The binder covered a mixed surface on a YCII-related domain-containing protein from Actinomycetes: a helical stretch bearing leucines and glutamates, an exposed tryptophan on a strand, and neighboring loops with both acidic and nonpolar side chains.

The target sequence: MKYMILIHASAASELAIQSEALAEFEAAHGAVIGELSTTGELIDTHELEVPGAKVVRTNGGLSVTDGPFAETTEWVGGHYIIDVASEDRAIEIAARFVEARYAAVEVRALG

The starting design, a 63-residue minibinder that met this surface with two helices: SEKERQIEELLEVAAAIAKNYNARMDEIRAKGSASPPDIASVGGKARRFERRMKMVAELLAQL

Folding the sequences together gives this model.
């Protein structure tokens, strides 16, 4: 079963991580990549550019505006695409990221 | 304004990244060489700093 893991961030969560959890943050991302590559569970992962995001709408003609989609102080900084045996496994993986403590990590099933 | 507050917060993040970048560089200099994990760590900090400064620039353009 395929899932997308979305890493959420804000200025506040990043400042806290930089100040008190930087080593844990780097180790967790590295460990997940290494372990899931070995098991074959990792399909893909990217850091996302946040500056320069565009929002496209066509209701009433083409409209292209700057993102992010929602007018919020939070953004998605990265993603993982994984192929795992269960949703519980996907949640277990997501819980390893420090961002789950300081912000949020979102798990979405892929079709 | 809310954008001005967000700019100030992002500048604080960028300053914290720069401080951690410098601390990591001091460690590497003290041991006399950079391992592949050292290079990745420093590179990650540099990319994050650049992204936060680009976010600041985008918000400034909206004032």
């Amino acid at each position: 079963m395929k899932y997308m893991i979305l890493i959420h961030a804000s200025a506040a969560s990043e400042l806290a991580i930089q100040s008190e959890a930087l080593a844990e943050f780097e180790a967790a991302h590295g460990a997940v990549i290494g372990e899931l590559s070995t098991t074959g569970e990792l399909i893909d992962t990217h850091e996302l550019e946040v500056p320069g995001a565009k929002v496209v709408r066509t209701n009433g003609g083409l409209s292209v505006t700057d993102g992010p989609f929602a007018e919020t102080t939070e953004w998605v900084g990265g993603h993982y695409i994984i192929d795992v045996a269960s949703e519980d496994r996907a949640i277990e993986i997501a819980a390893r990221f420090v961002e789950a403590r300081y912000a949020a990590v979102e798990v979405r099933a892929l079709g | 304004s809310e954008k001005e507050r967000q700019i100030e917060e992002l500048l604080e993040v960028a300053a914290a990244i720069a401080k951690n970048y410098n601390a990591r560089m001091d460690e590497i200099r003290a041991k006399g060489s950079a391992s592949p994990p050292d290079i990745a760590s420093v590179g990650g900090k540099a990319r994050r700093f650049e992204r936060r400064m680009k976010m600041v620039a985008e918000l400034l353009a909206q004032l």

Every structure and change in binding described here was predicted by computation, and none was observed in an experiment. A script made each design by replacing residues in the template, the best binder up to that point.

The first design, E12->L/V13->Y, sent computed binding sharply down. On the binder's first helix, E12 had only grazed target L15, while V13 had nestled against target A11, E14 and L15. The variant could not be placed reliably. Tyrosine may have been too bulky for the valine's spot, though the replacements were not tested apart.

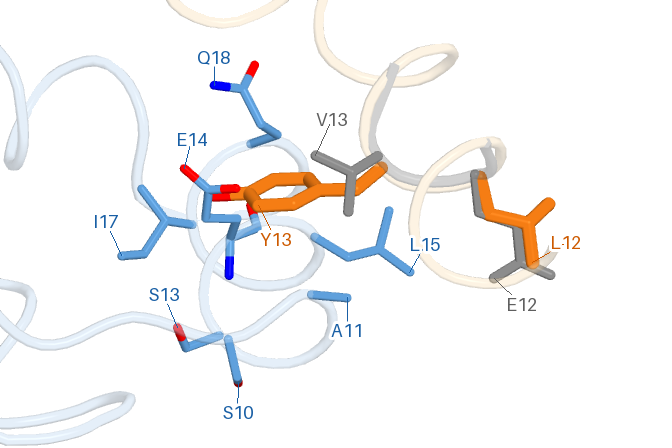
E12->L/V13->Y overlaid on the template's pose near target A11, E14 and L15, with old side chains gray, new ones orange and target residues blue. Throughout, dashed lines are the polar contacts of just the one model drawn; the text counts only contacts that most of the models share.

I17->A/K54->T was also expected to hurt badly. Binder I17 had rested on target Q18, and K54, on the second helix, on target P51. Shorter side chains plausibly removed packing from both helices, but no dependable complex emerged to confirm it.

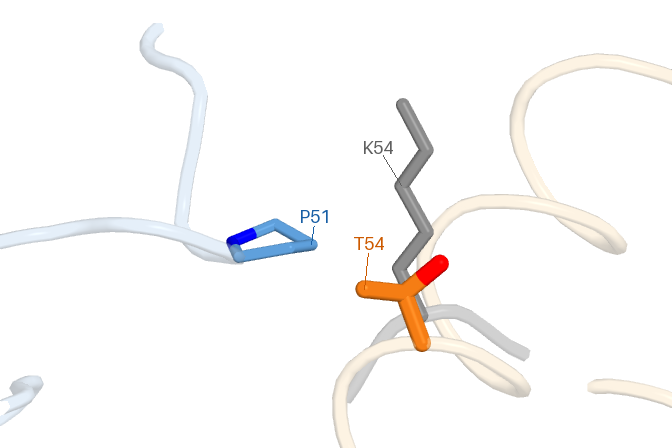
K54->T beside target P51.

With L10->N/I17->Q, computed binding fell steeply. Binder L10 had lain against target A11 and W75, and I17 against target Q18. Polar amides are costlier to bury than hydrocarbon, which may explain why the binder's placement became uncertain.

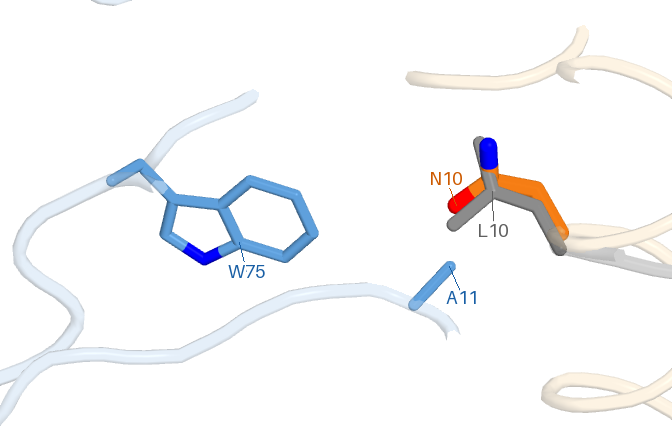
L10->N with target A11 and W75.

L10->V/E12->D lowered computed binding. The shorter V10 lost target W75 and hardly reached target A11, and binder R52 also came off the tryptophan. New contacts, including D12 against target L15 and a salt bridge from binder R48 to target E47, apparently did not compensate.

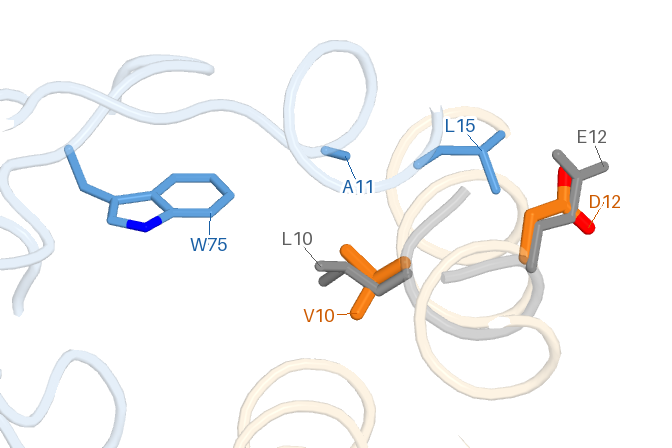
L10->V/E12->D among target A11, L15 and W75.

K45->L raised computed binding. On the second helix, the lysine had formed a salt bridge with target E26, whereas the leucine settled against target L22. Binder R48 also gained packing against target F25. Covering nonpolar surface was probably worth more here than an ion pair competing with water. This design became the template.

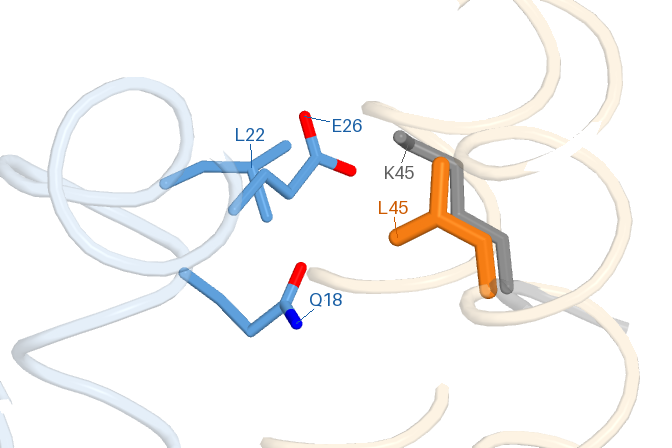
K45->L with target Q18, L22 and E26.

N20->F was expected to hurt a great deal. Binder N20 had hydrogen-bonded to both the backbone and side chain of target Q18 while touching target L22. Phenylalanine is larger and cannot make those bonds, a likely reason why no convincing bound arrangement was found.

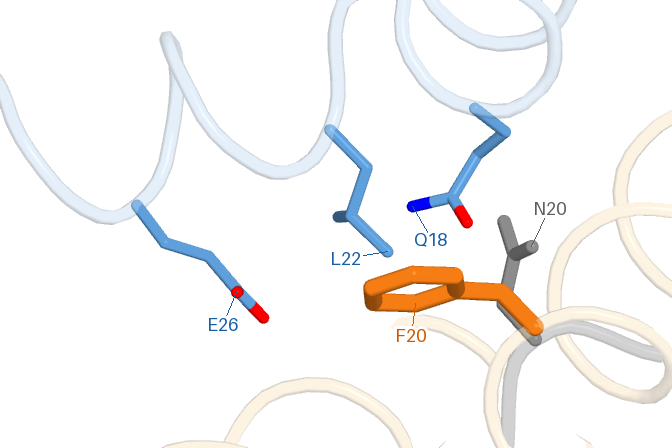
N20->F overlaid on the template's pose near target Q18, L22 and E26.

Computed binding dropped far with V13->N/I17->H. Binder V13 and I17 had lined the target helix from A11 to Q18. Their polar successors both hydrogen-bonded to target E26 instead, with the binder in a different pose, suggesting that the nonpolar pair had helped hold the first helix in register.

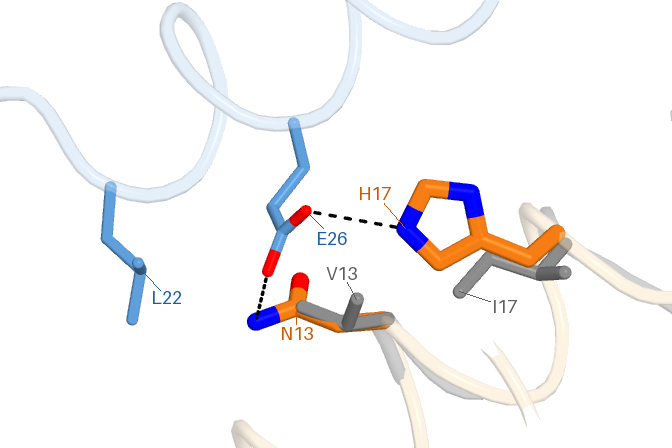
V13->N/I17->H near target L22 and E26, with the old binder overlaid on the new pose.

I17->S/R51->M brought computed binding down. S17 exchanged packing against target Q18 for a hydrogen bond. Binder R51 had made salt bridges with target E47 and E49, while M51 simply lay against target E49 and P51. Leaving that acidic patch with less positive charge may have contributed.

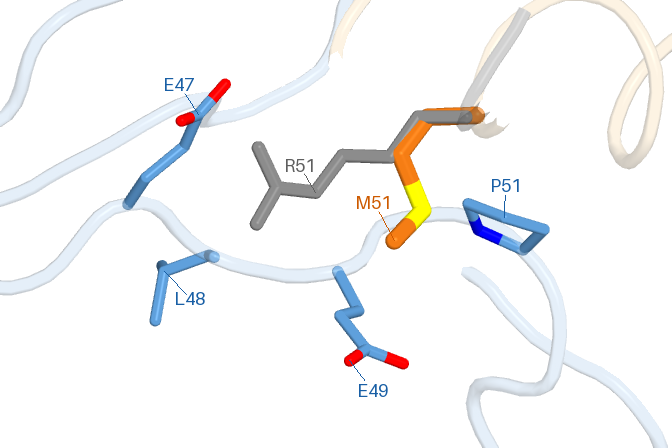
R51->M with target E47, E49 and P51.

N20->I/M55->Y was expected to hurt severely. Isoleucine removed the amide that had bonded to target Q18, and tyrosine put a rigid ring where the flexible M55 had fitted among target V50, P51 and W75. Either could account for the lack of a trustworthy pose.

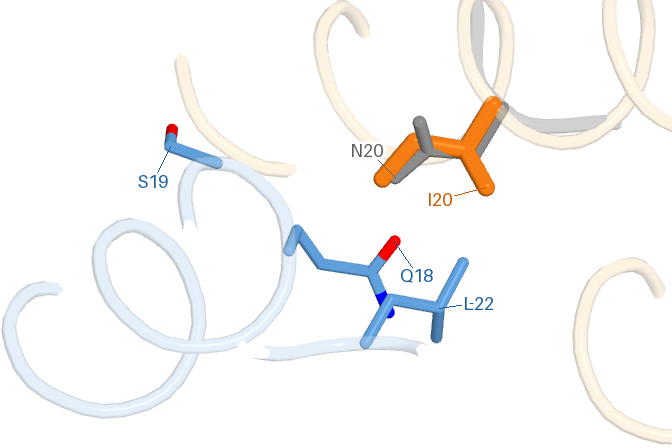
N20->I overlaid on the template's pose near target Q18, S19 and L22.

Computed binding went down with L10->M/R47->V. M10 kept the leucine's contact with target W75 and also reached target A11. V47, however, gave up the arginine's salt bridge to target E47 and found no lasting partner, and binder R52 slipped off target W75. Those losses seemed to outweigh any gain.

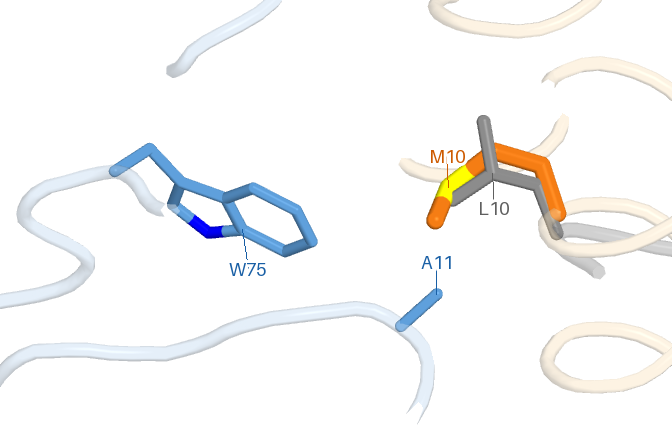
L10->M beside target A11 and W75.

Computed binding went up with A16->Q/K54->R. Binder A16 had scarcely reached target L15 and Q18, but the longer glutamine lay against both and against target S19. R54 kept the contact with target P51 and added a salt bridge to target E49. Either extension could have helped, even as binder R48 left target F25. Both joined L45 in the template.

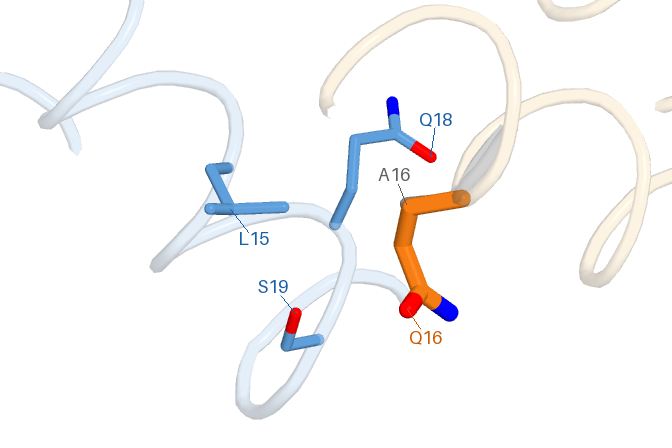
A16->Q with target L15, Q18 and S19.

V13->I was expected to hurt greatly. The isoleucine touched the same target residues, A11, E14 and L15, but elsewhere binder Q6, L10 and R52 lost their packing against target T73, W75 and E14, respectively. One extra carbon in a tight spot may have wedged the surfaces apart.

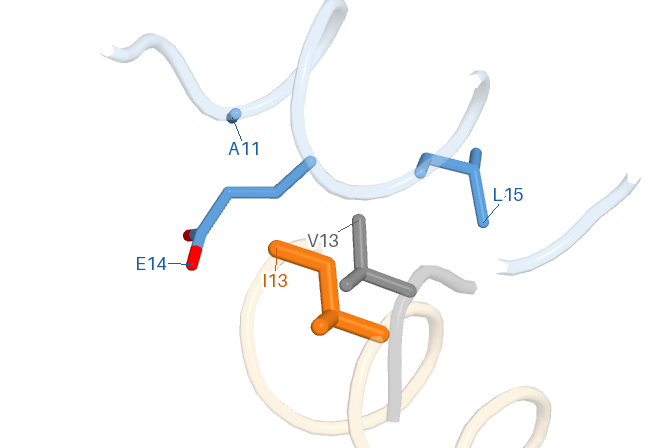
V13->I against target A11, E14 and L15.

S41->Q/M55->R reduced computed binding. At binder position 41, a hydrogen bond to target E26 became a packing contact. R55 only brushed target V50, P51 and nearby residues, and lost the methionine's contact with target W75. A charged tip probably suited this nonpolar patch poorly.

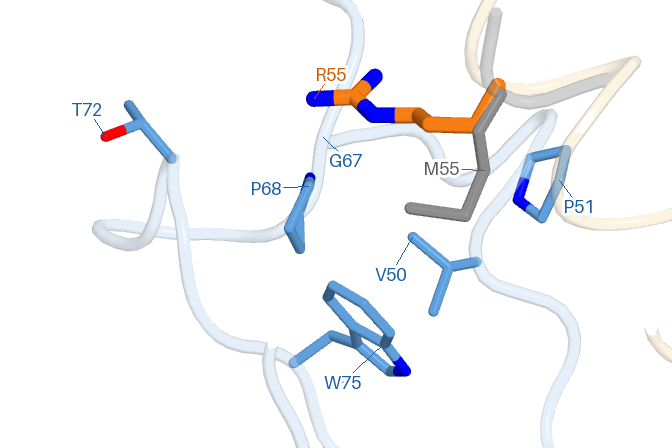
M55->R near target V50, P51, T72 and W75.

I17->A/R48->P was expected to hurt. A17 hardly reached target Q18, and P48 forfeited the salt bridge that the arginine had made to target E14. Proline also tends to distort helices, which might explain why binder S41 lost its hydrogen bond to target E26.

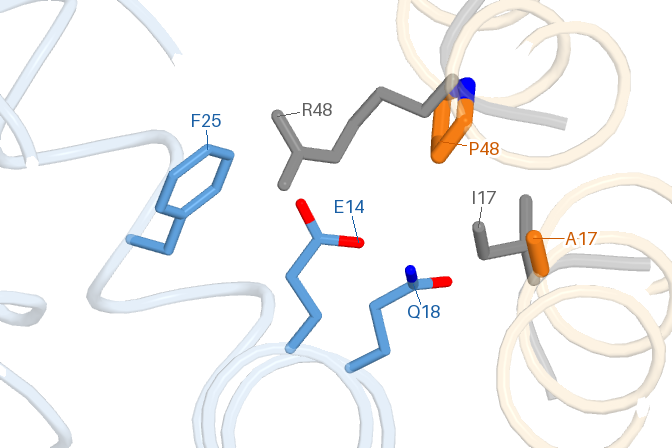
I17->A/R48->P with target E14, Q18 and F25.

A large fall in computed binding followed R24->L/R54->I. Binder R24 had paired with target E26, and R54 with target E49. Both salt bridges vanished, leaving L24 without a stable contact and I54 touching only target P51. Binder R52 also lost target W75. Reduced charge complementarity was a plausible cause.

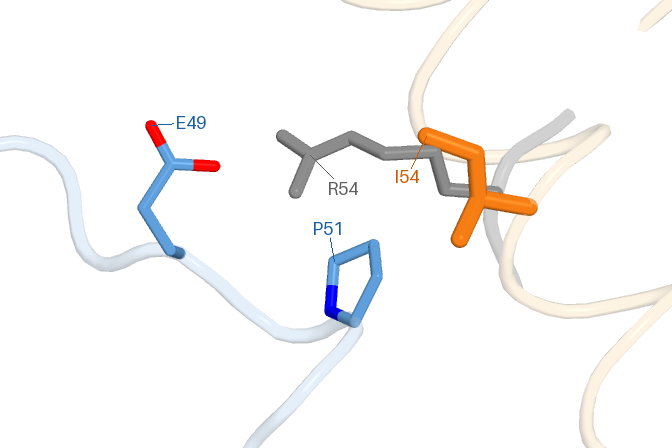
R54->I beside target E49 and P51.

Q6->R/R24->K left computed binding about level, and the template was kept. R6 leaned on target T73 as the glutamine had, while K24 let go of target E26. That salt bridge therefore looked dispensable, hinting that position 54 had mattered more in the previous design, unless R6 masked a loss here.

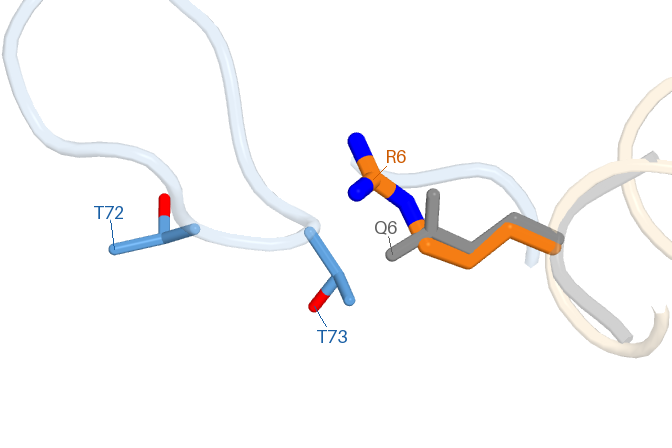
Q6->R beside target T72 and T73.

E12->A/R52->F was expected to help. Binder position 12 only skimmed target L15 before and after. F52 gave up the arginine's salt bridge to target E14 but still lay against target E14 and W75. An aromatic ring may have been a better partner for the tryptophan, and removing E12 may have eased repulsion from an acidic target. Some packing was lost, including binder L10 on target W75, so the contacts alone did not explain the gain. Both replacements entered the template.

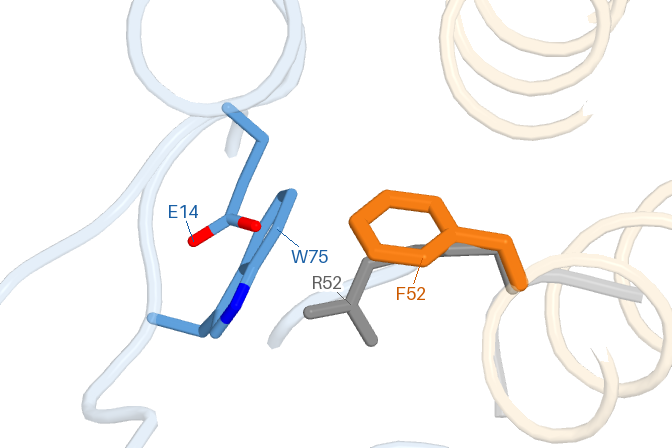
R52->F with target E14 and W75.

Computed binding declined with R51->A/R54->L. Both new side chains still touched target P51, but the salt bridges to target E47 and E49 from these positions were gone. Nonpolar contact with the proline was apparently no substitute for pairing with the glutamates.

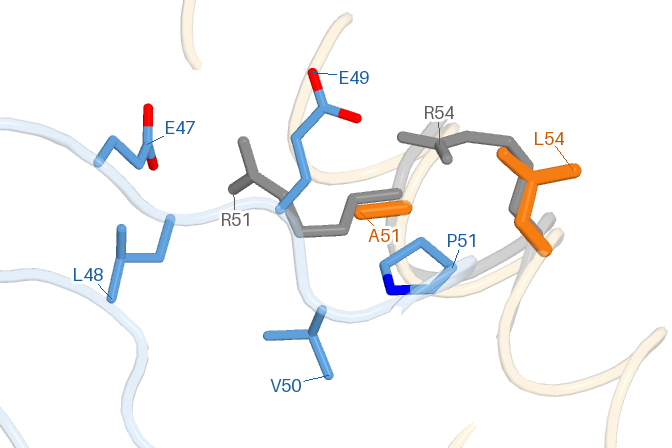
R51->A/R54->L along target E47 through P51.

M55->I/Q62->E drove computed binding far down. The branched I55 retained target V50, P51 and F69 but missed target W75, which methionine had reached. Binder Q62 had lightly touched target A70, whereas E62 put a negative charge near target D66. Lost packing and repulsion may both have contributed.

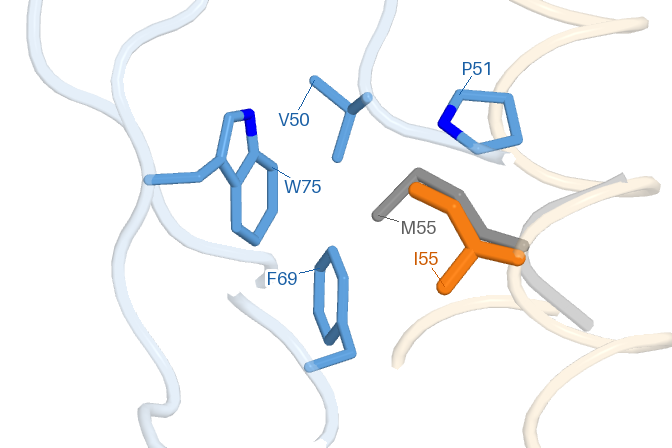
M55->I among target V50, P51, F69 and W75.

The best design overall carried E12->A/A16->Q/K45->L/R52->F/K54->R. Its computed binding was far above that of the start, and its interface was predicted with confidence.

Its sequence: SEKERQIEELLAVAAQIAKNYNARMDEIRAKGSASPPDIASVGGLARRFERFMRMVAELLAQL

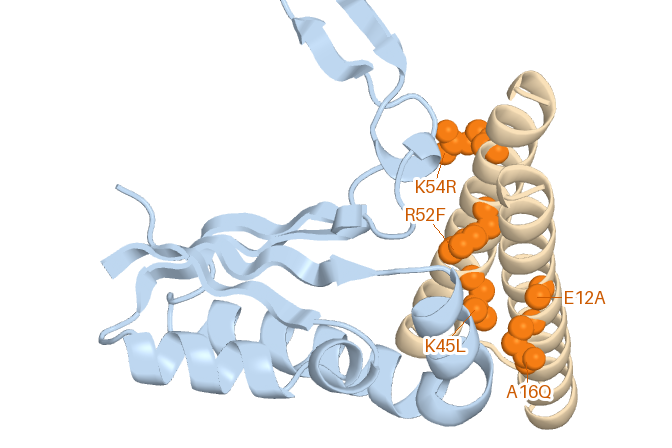
The whole final complex, with the target pale blue, the binder pale orange and side chains that differ from the start as orange spheres.

Along the target's helical stretch, the predictions favored a closely fitted first binder helix: a small valine at 13, a nonpolar isoleucine at 17, and an asparagine at 20 to hydrogen-bond with target Q18. Glutamine at 16 extended this contact. On the second helix, they favored leucine at 45 against target L22, with phenylalanine at 52 and a flexible methionine at 55 around target W75. Arginines at binder positions 47, 51 and 54 matched target E47 and E49, and another at 48 matched target E14. The evidence was cleanest at positions 13, 20 and 45, where replacements were made alone, and the rest was inferred from pairs.

The predictions disfavored extra bulk at binder position 13, nonpolar side chains at 20, small or polar ones at 10 and 17, and proline within the second helix. They also went against designs that replaced M55, stripped the arginines facing target E47 and E49, or placed an acid near target D66.